Scientist: The target is a response regulator receiver domain-containing protein from Sunxiuqinia.

Target sequence: MQQANLLKKIAIVDNALGFFKIDEGKLGKETLKEQVQCFKKAADLLQYLKQLKKDRMLEEFPDYVLIDIHLPDMEADVFLDDLEQLIGATDASEVFILSSSASKQNRDLAMQYPFVSAYLEKPVSADLLEVLIGVKSVDNPPH

Starting minibinder: QPPVNFVELVALKSRGYSLTEQIEKLMSVVRFRRKRRRLRRLRRLLLAQGEEAAAEEANQEEQAEVAAMAAAQ

Predicted complex (target, then binder):
């Protein structure tokens, strides 16, 4: 039994909106709009989180933050340094790095930041988003 | 060298893991990281209170979790 206020929230940062393909999945469009917030720029996510922290709304931090670190507005190390300051001390969010292709540089960068949990390939599947949001259980798979 | 507190789904896909198996592995890493953070926070609190034996028990539990996670890979 799940209710909308028990669902998890996801922030996605991707200049190209790599999640575009997930509109073709089985995830309901209203659930996607309510639980997934998209940012094209690193600065926009950082400003959003800084405002939540300033307003003392830490419980409103997204449960998951999925980021492409190749963004036009900010160098990857600057972005991850700033994000670590906002997230790492509070344990507020799980952070995954997205990549169009596996690269040693991106893996090495991810491993330098202990607050980063995972390195994922784009595009992000609807099944993964459904599990993260909590509308689909990993413990009860279709098979 | 992949640490136990991190997962690279591209590597799992190349090893033949299904999408469901990749997602389960990801969620197991997430749960492991949360438990590890709780144990580290507990250890720091116990040390600040002078509870050295209890702090070492929390450290031993963390190391057991690390070993269990490594064996599962």
């Amino acid at each position: 039994m799940q209710q909308a206020n028990l669902l998890k929230k996801i922030a996605i940062v991707d200049n190209a909106l790599g999640f575009f393909k997930i509109d073709e999945g089985k995830l309901g469009k209203e659930t996607l709009k309510e639980q997934v917030q998209c940012f094209k720029k690193a600065a926009d996510l950082l400003q959003y989180l800084k405002q939540l922290k300033k307003d003392r709304m830490l419980e409103e931090f997204p449960d998951y933050v999925l980021i492409d670190i190749h963004l036009p507005d900010m160098e990857a190390d600057v972005f991850l340094d700033d994000l670590e300051q906002l997230i790492g001390a509070t344990d507020a969010s799980e952070v995954f790095i997205l990549s169009s292709s596996a690269s040693k540089q991106n893996r090495d960068l991810a491993m330098q930041y202990p607050f980063v949990s995972a390195y994922l390939e784009k595009p992000v599947s609807a099944d993964l988003l459904e599990v993260l949001i909590g509308v689909k259980s990993v413990d009860n798979p279709p098979h | 060298q992949p640490p136990v507190n991190f997962v690279e789904l591209v590597a799992l896909k190349s090893r033949g893991y299904s999408l469901t198996e990749q997602i389960e592995k990801l969620m197991s890493v997430v749960r492991f990281r949360r438990k590890r953070r709780r144990l580290r926070r507990l250890r720091r609190l116990l040390l600040a209170q002078g509870e050295e034996a209890a702090a070492e028990e929390a450290n031993q539990e963390e190391q057991a979790e690390v070993a269990a996670m490594a064996a599962a890979q």

All structures and outcomes here are computed predictions, not measurements.

Does the binder's F6->V variant lose affinity for the target?

Colleague: Yes, it is predicted to lose affinity. F6, in the binder's opening loop, rests against target A110 and the stretch from V116 to Y119. Valine only grazes target M111, V116 and S117, the binder shifts, and its E8 loses contact with target Y119. Valine is probably too short to cover this patch, so the starting design remains the current lead.

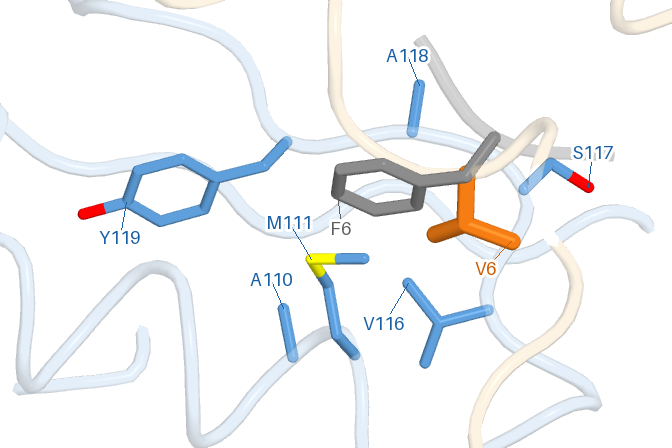
F6->V beside target A110, M111 and V116 to Y119, with the old side chain gray, the new one orange and target residues blue. These views use one predicted model apiece and draw its polar contacts as dashes; only those that persist from model to model count as bonds in the text.

Scientist: Would N5->I be expected to raise or lower binding?

Colleague: Neither; predicted binding is about the same. This loop asparagine only brushes target V116 and S117, and isoleucine just brushes S117, so a greasy side chain seems to find little to grip. N5 stays.

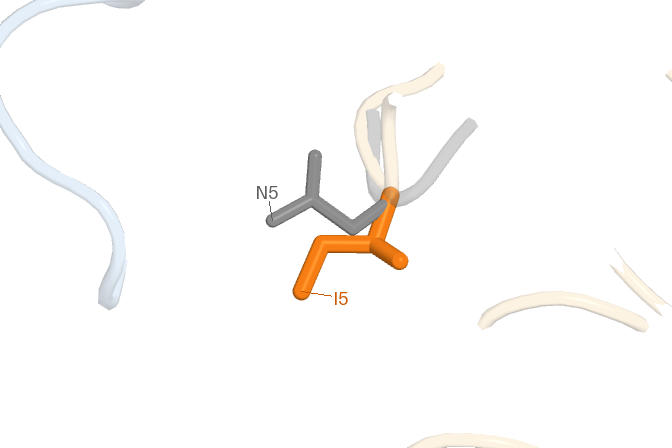
N5->I, with no target residue near enough to draw.

Scientist: Does E8->R make the binder stickier?

Colleague: No, it is modelled as less sticky. From the same loop, E8 forms a salt bridge with target R107 and lies against Y119. Arginine makes no lasting contact with the target, probably because reversing the charge turns attraction to R107 into repulsion. The current lead keeps E8.

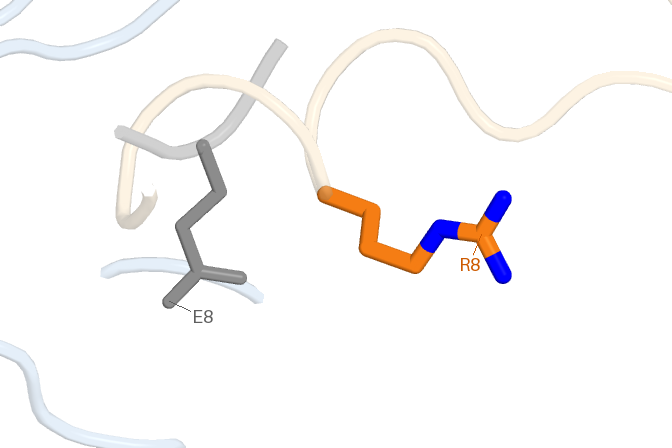
E8->R, with the old binder laid onto the new pose and no target residue close enough to show.

Scientist: Can I order L26->D without worrying about losing binding?

Colleague: No, predicted binding drops sharply, so L26 stays. This leucine in the second helix sits against target F96 and L128, both hydrophobic. With aspartate, the binder cannot be placed reliably, so there are no new contacts to read. Burying a charge there would presumably strip away its water and offer no partner in return.

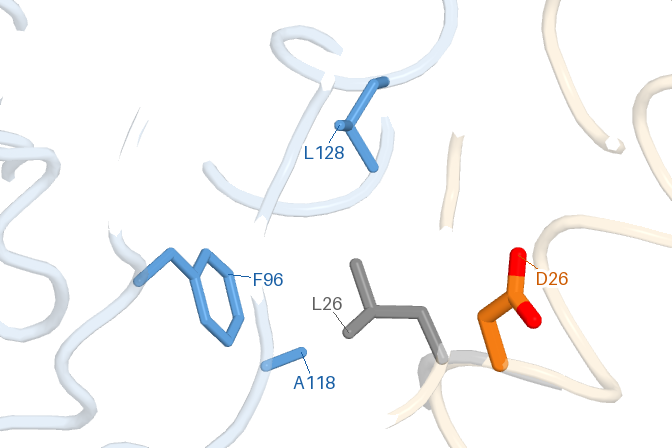
L26->D with target F96, A118 and L128.

Scientist: Rate R33->S as positive, negative or null for affinity.

Colleague: Negative, by the prediction. R33, also in the second helix, forms a salt bridge with target E94 and hydrogen bonds to S117 and the backbone of P114, F115 and V116. The serine variant has no dependable placement on the target. A short, neutral side chain probably cannot span that polar site, and the replacement is dropped.

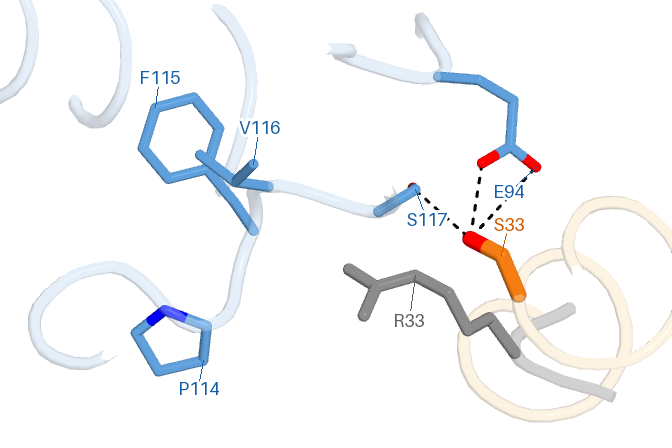
R33->S with target E94 and P114 to S117.

Scientist: Does the R33->F variant lose affinity?

Colleague: Yes, the predicted loss is large, and R33 stays. Again the bound arrangement is uncertain, so the reason is an inference. Phenylalanine's ring can neither pair with target E94 nor donate hydrogen bonds to the neighboring backbone, and its rigid bulk may crowd the site.

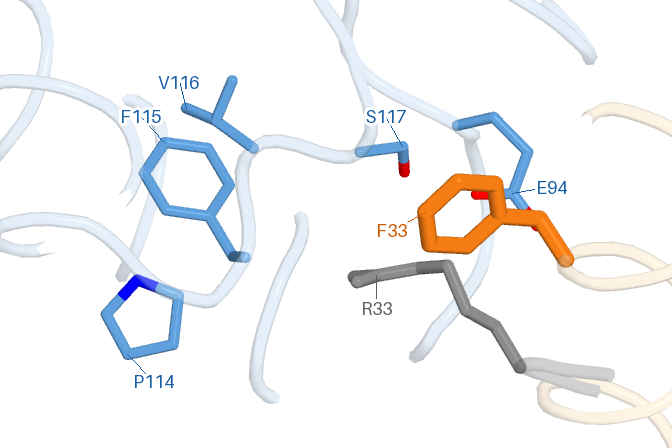
R33->F with target E94 and P114 to S117.

Scientist: Relative to the current lead, would E24->R raise or lower binding?

Colleague: Raise it, the prediction says. E24, in the second helix, leans on target V138, whereas arginine only skims V138 and N140. Elsewhere, binder V30 gains contact with target Y64, and binder R34 loses its salt bridge to target E94. These contacts don't clearly explain the gain, though a positive charge may suit the surroundings of target D139. This variant becomes the current lead.

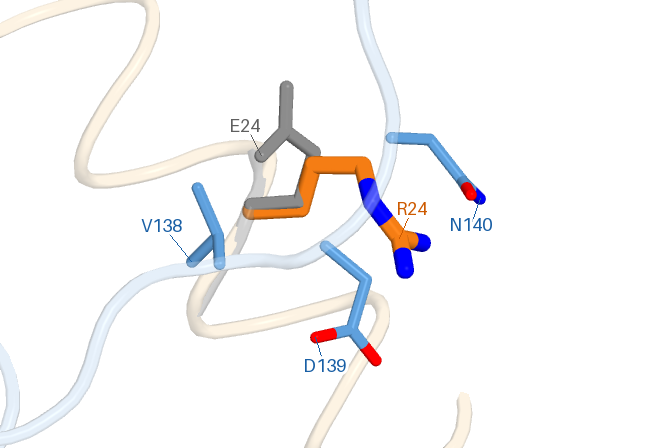
E24->R with target V138, D139 and N140.

Scientist: Does R33->M make this new lead stickier?

Colleague: No, it is expected to be less sticky. Methionine is long and flexible, but it only grazes target E94, P114 and S117, giving up arginine's salt bridge and hydrogen bonds. Binder R34 regains its bridge to target E94, apparently without making up the difference. Length alone seems insufficient, so R33 is retained.

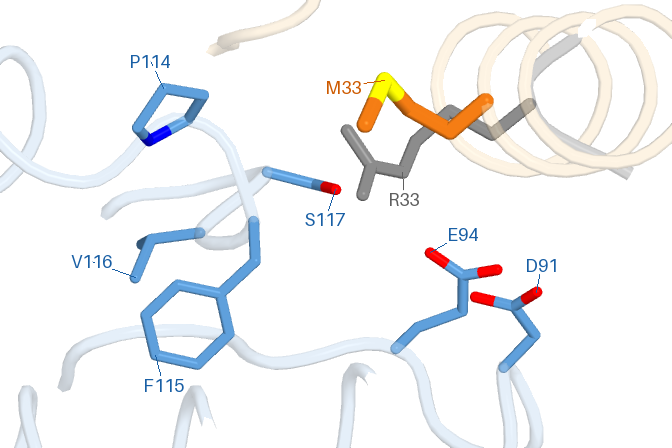
R33->M with target D91, E94 and P114 to S117.

Scientist: Could I order R33->K without sacrificing binding?

Colleague: Yes, binding is predicted to hold steady. Lysine lacks the bridge to target E94 but still hydrogen bonds to S117 and the P114 backbone, while binder M27 gains contact with target L132. Set beside serine, phenylalanine and methionine, this suggests the site needs a long, positively charged hydrogen bond donor. With no clear gain, the current lead keeps arginine.

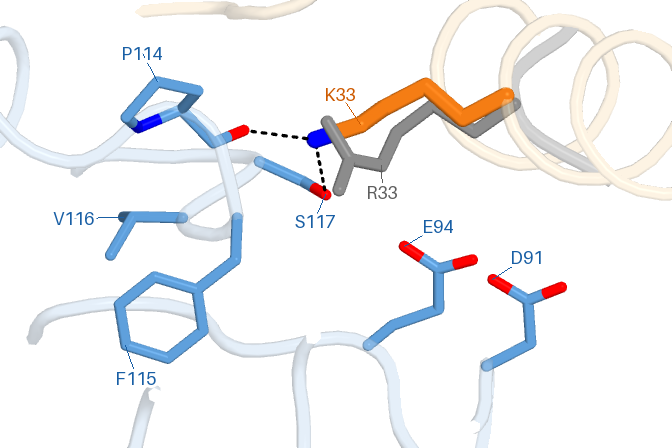
R33->K with target D91, E94 and P114 to S117.

Scientist: Is N5->G positive, negative or null for affinity?

Colleague: Positive, as modelled. Asparagine only brushes target P114, V116 and S117, and glycine brushes S117. Binder V10 gains contact with target A102, while binder R33 loses hydrogen bonds to target F115 and S117. The A102 contact also appears with N5->I, which brings no benefit, so the contacts leave the gain unexplained. Glycine may let the loop bend more comfortably. G5 joins R24 in the current lead.

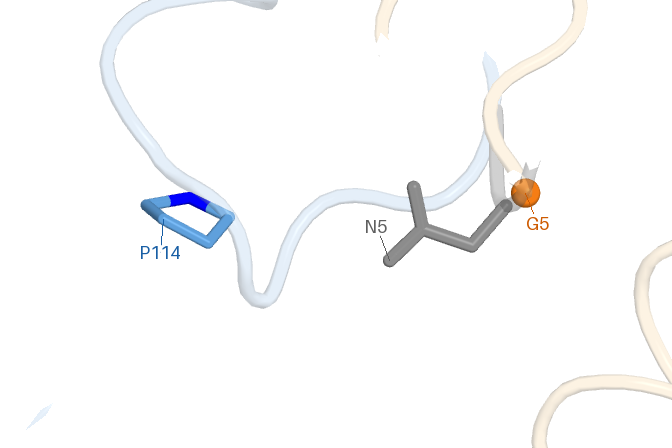
N5->G with target P114.

Scientist: Does the L19->S variant give up affinity?

Colleague: Yes, predicted affinity falls. L19, in the second helix, lightly touches target S125 and D127, and serine holds no stable contact. Binder L9 and A11 gain backbone hydrogen bonds with target E121, but binder V10 leaves target A102, and binder R34 and R37 lose hydrogen bonds to target Y64 and D91, respectively. Leucine may help seat the helix despite its light touch, and it stays.

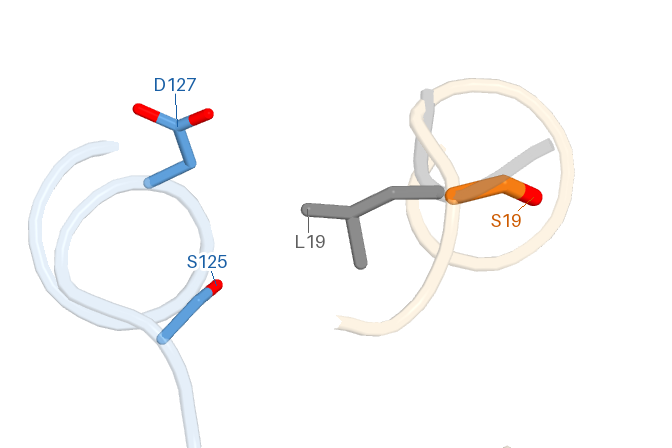
L19->S with target S125 and D127.

Scientist: Would you expect E8->D to raise or lower binding?

Colleague: Raise it, according to the prediction. Aspartate keeps the loop's salt bridge to target R107 while giving up contact with Y119. Binder V10 now meets target L120, and binder L19 settles against target D127. Given the arginine result, negative charge seems to matter here, and the shorter side chain may let the binder sit more snugly. D8 is carried into the current lead.

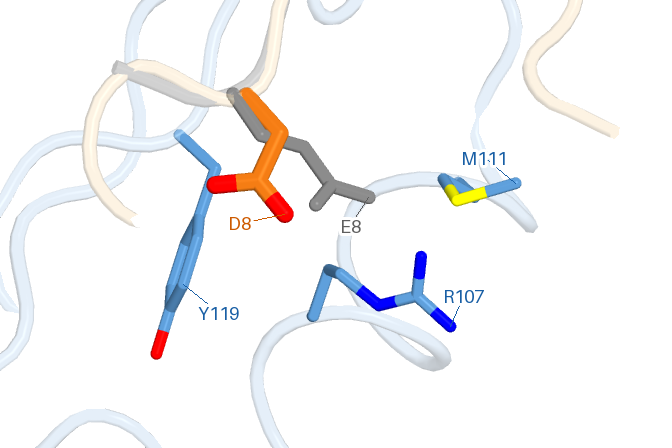
E8->D with target R107, M111 and Y119.

Scientist: Is the binder stickier with R37->K?

Colleague: No, it is modelled as about equally sticky. R37, in the second helix, lies against target D91, hydrogen bonds to its backbone and forms a salt bridge with E94. Lysine does all of that and adds a hydrogen bond to the backbone of target S93. The two seem interchangeable on this acidic patch, and R37 stays.

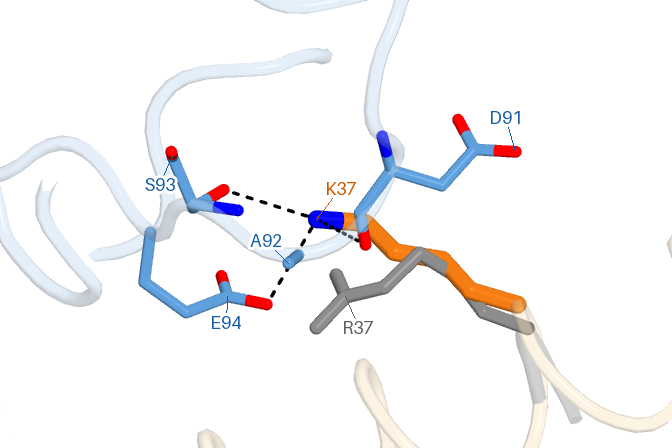
R37->K with target D91, A92, S93 and E94.

Scientist: Can I order T20->E and expect to keep binding?

Colleague: Yes, predicted binding holds. T20, in the second helix, only skims target V138, and glutamate finds no lasting partner. Binder R33 gains a salt bridge to target E94 and trades its backbone hydrogen bond from V116 to F115, with no apparent net benefit. Position 20 looks peripheral, and the current lead is unchanged.

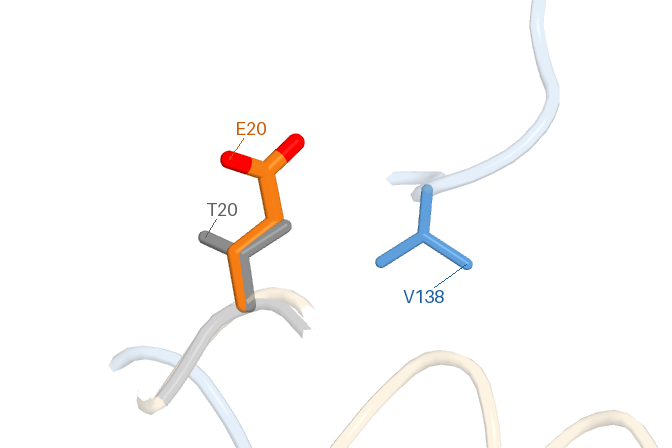
T20->E with target V138.

Scientist: How does F6->M rate for affinity: positive, negative or null?

Colleague: Null, in the prediction. Methionine keeps the loop's contacts with target M111, S117, A118 and Y119, though it loses A110 and V116, and binder P2 now meets target M111. Compared with valine, this suggests that hydrophobic reach matters more than an aromatic ring. F6 stays.

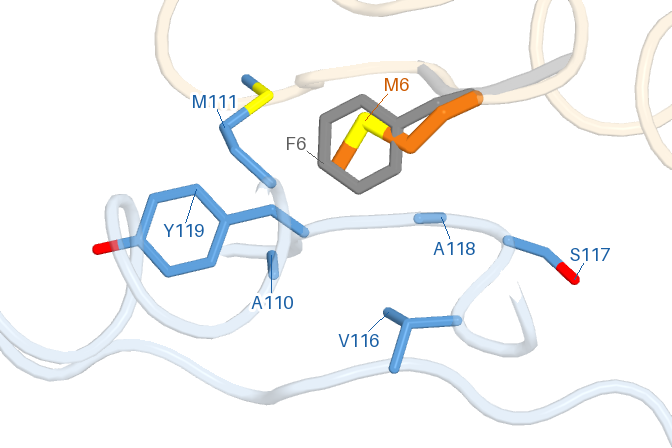
F6->M with target A110, M111 and V116 to Y119.

Scientist: Does the V66->I variant lose affinity?

Colleague: No, predicted affinity is preserved. Position 66 is in the binder's third helix, and neither side chain makes lasting contact with the target. A conservative replacement away from the interface presumably has little to alter, and it isn't carried forward.

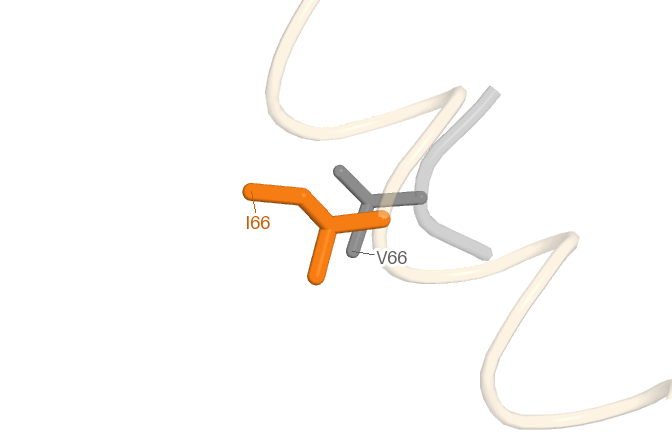
V66->I, with no target residue near enough to draw.

Scientist: Against the current lead, would K13->R raise or lower binding?

Colleague: Neither; binding is expected to stay much the same. K13, in the first helix, forms a salt bridge with target E121, and so does arginine. Binder D8 also picks up contact with target Y119. Either positive side chain appears to serve, so K13 remains.

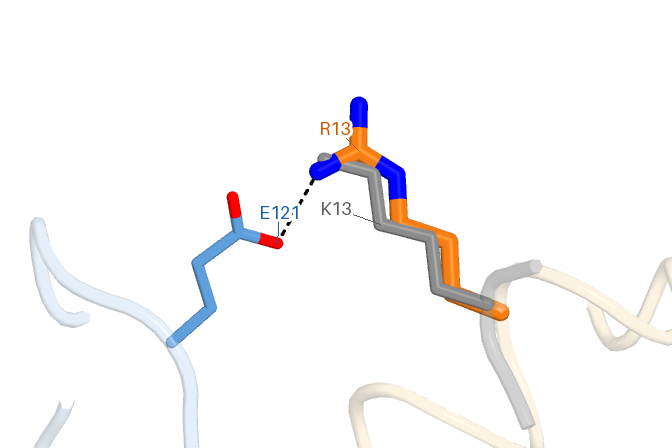
K13->R with target E121.

Scientist: Does R37->W make the binder stickier?

Colleague: No, it is predicted to be about as sticky. Tryptophan gives up the salt bridge to target E94 and the hydrogen bond to D91, and instead lies across target A89, T90 and D91. Meanwhile binder R33 gains a bridge to target E94 and hydrogen bonds to F115 and S117, while losing its bond to V116. The new packing and that rearrangement may offset the losses. R37 stays.

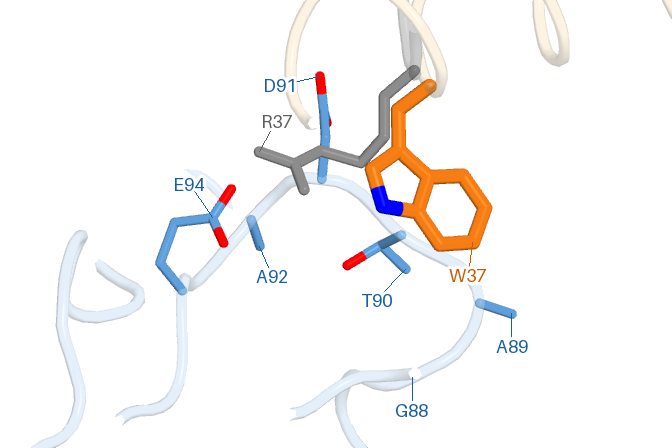
R37->W with target G88 to A92 and E94.

Scientist: Which design comes out best overall?

Colleague: The one carrying E24->R, N5->G and E8->D. Its predicted binding is far better than the starting design's, and its interface is modelled with confidence.

Final sequence: QPPVGFVDLVALKSRGYSLTEQIRKLMSVVRFRRKRRRLRRLRRLLLAQGEEAAAEEANQEEQAEVAAMAAAQ

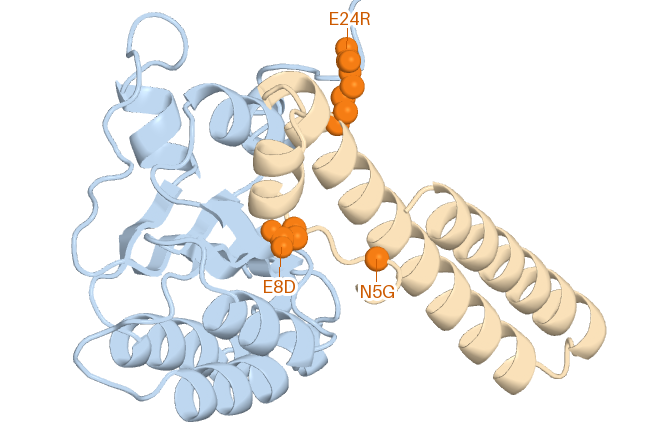
The whole final complex, with the target pale blue, the binder pale orange and the replacements N5->G, E8->D and E24->R as orange spheres.

Scientist: So what does this target want from a binder?

Colleague: Along the target's strand, the predictions favor backbone pairing, which binder V7 and L9 supply at target S117 and Y119. Beside it, they favor a large hydrophobic side chain at binder position 6, either phenylalanine or methionine, and an acid at 8 facing target R107, preferably aspartate. Glycine is the best of the residues tried at 5, and lysine or arginine at 13 pairs with target E121.

On the binder's second helix, I23, L26, M27 and V30 cover the hydrophobic surface around target F96, L128 and V131, although only L26 is tested by a replacement. The predictions also favor leucine over serine at 19, and arginine over glutamate at 24, where it hydrogen bonds to the backbone of target V138 in the final model. Position 33 does best with arginine or lysine reaching the target's loop around P114, whereas 37 accepts arginine, lysine or tryptophan.

They argue against shrinking binder position 6 to valine, putting a positive charge at 8, burying an acid at 26, or leaving 33 uncharged.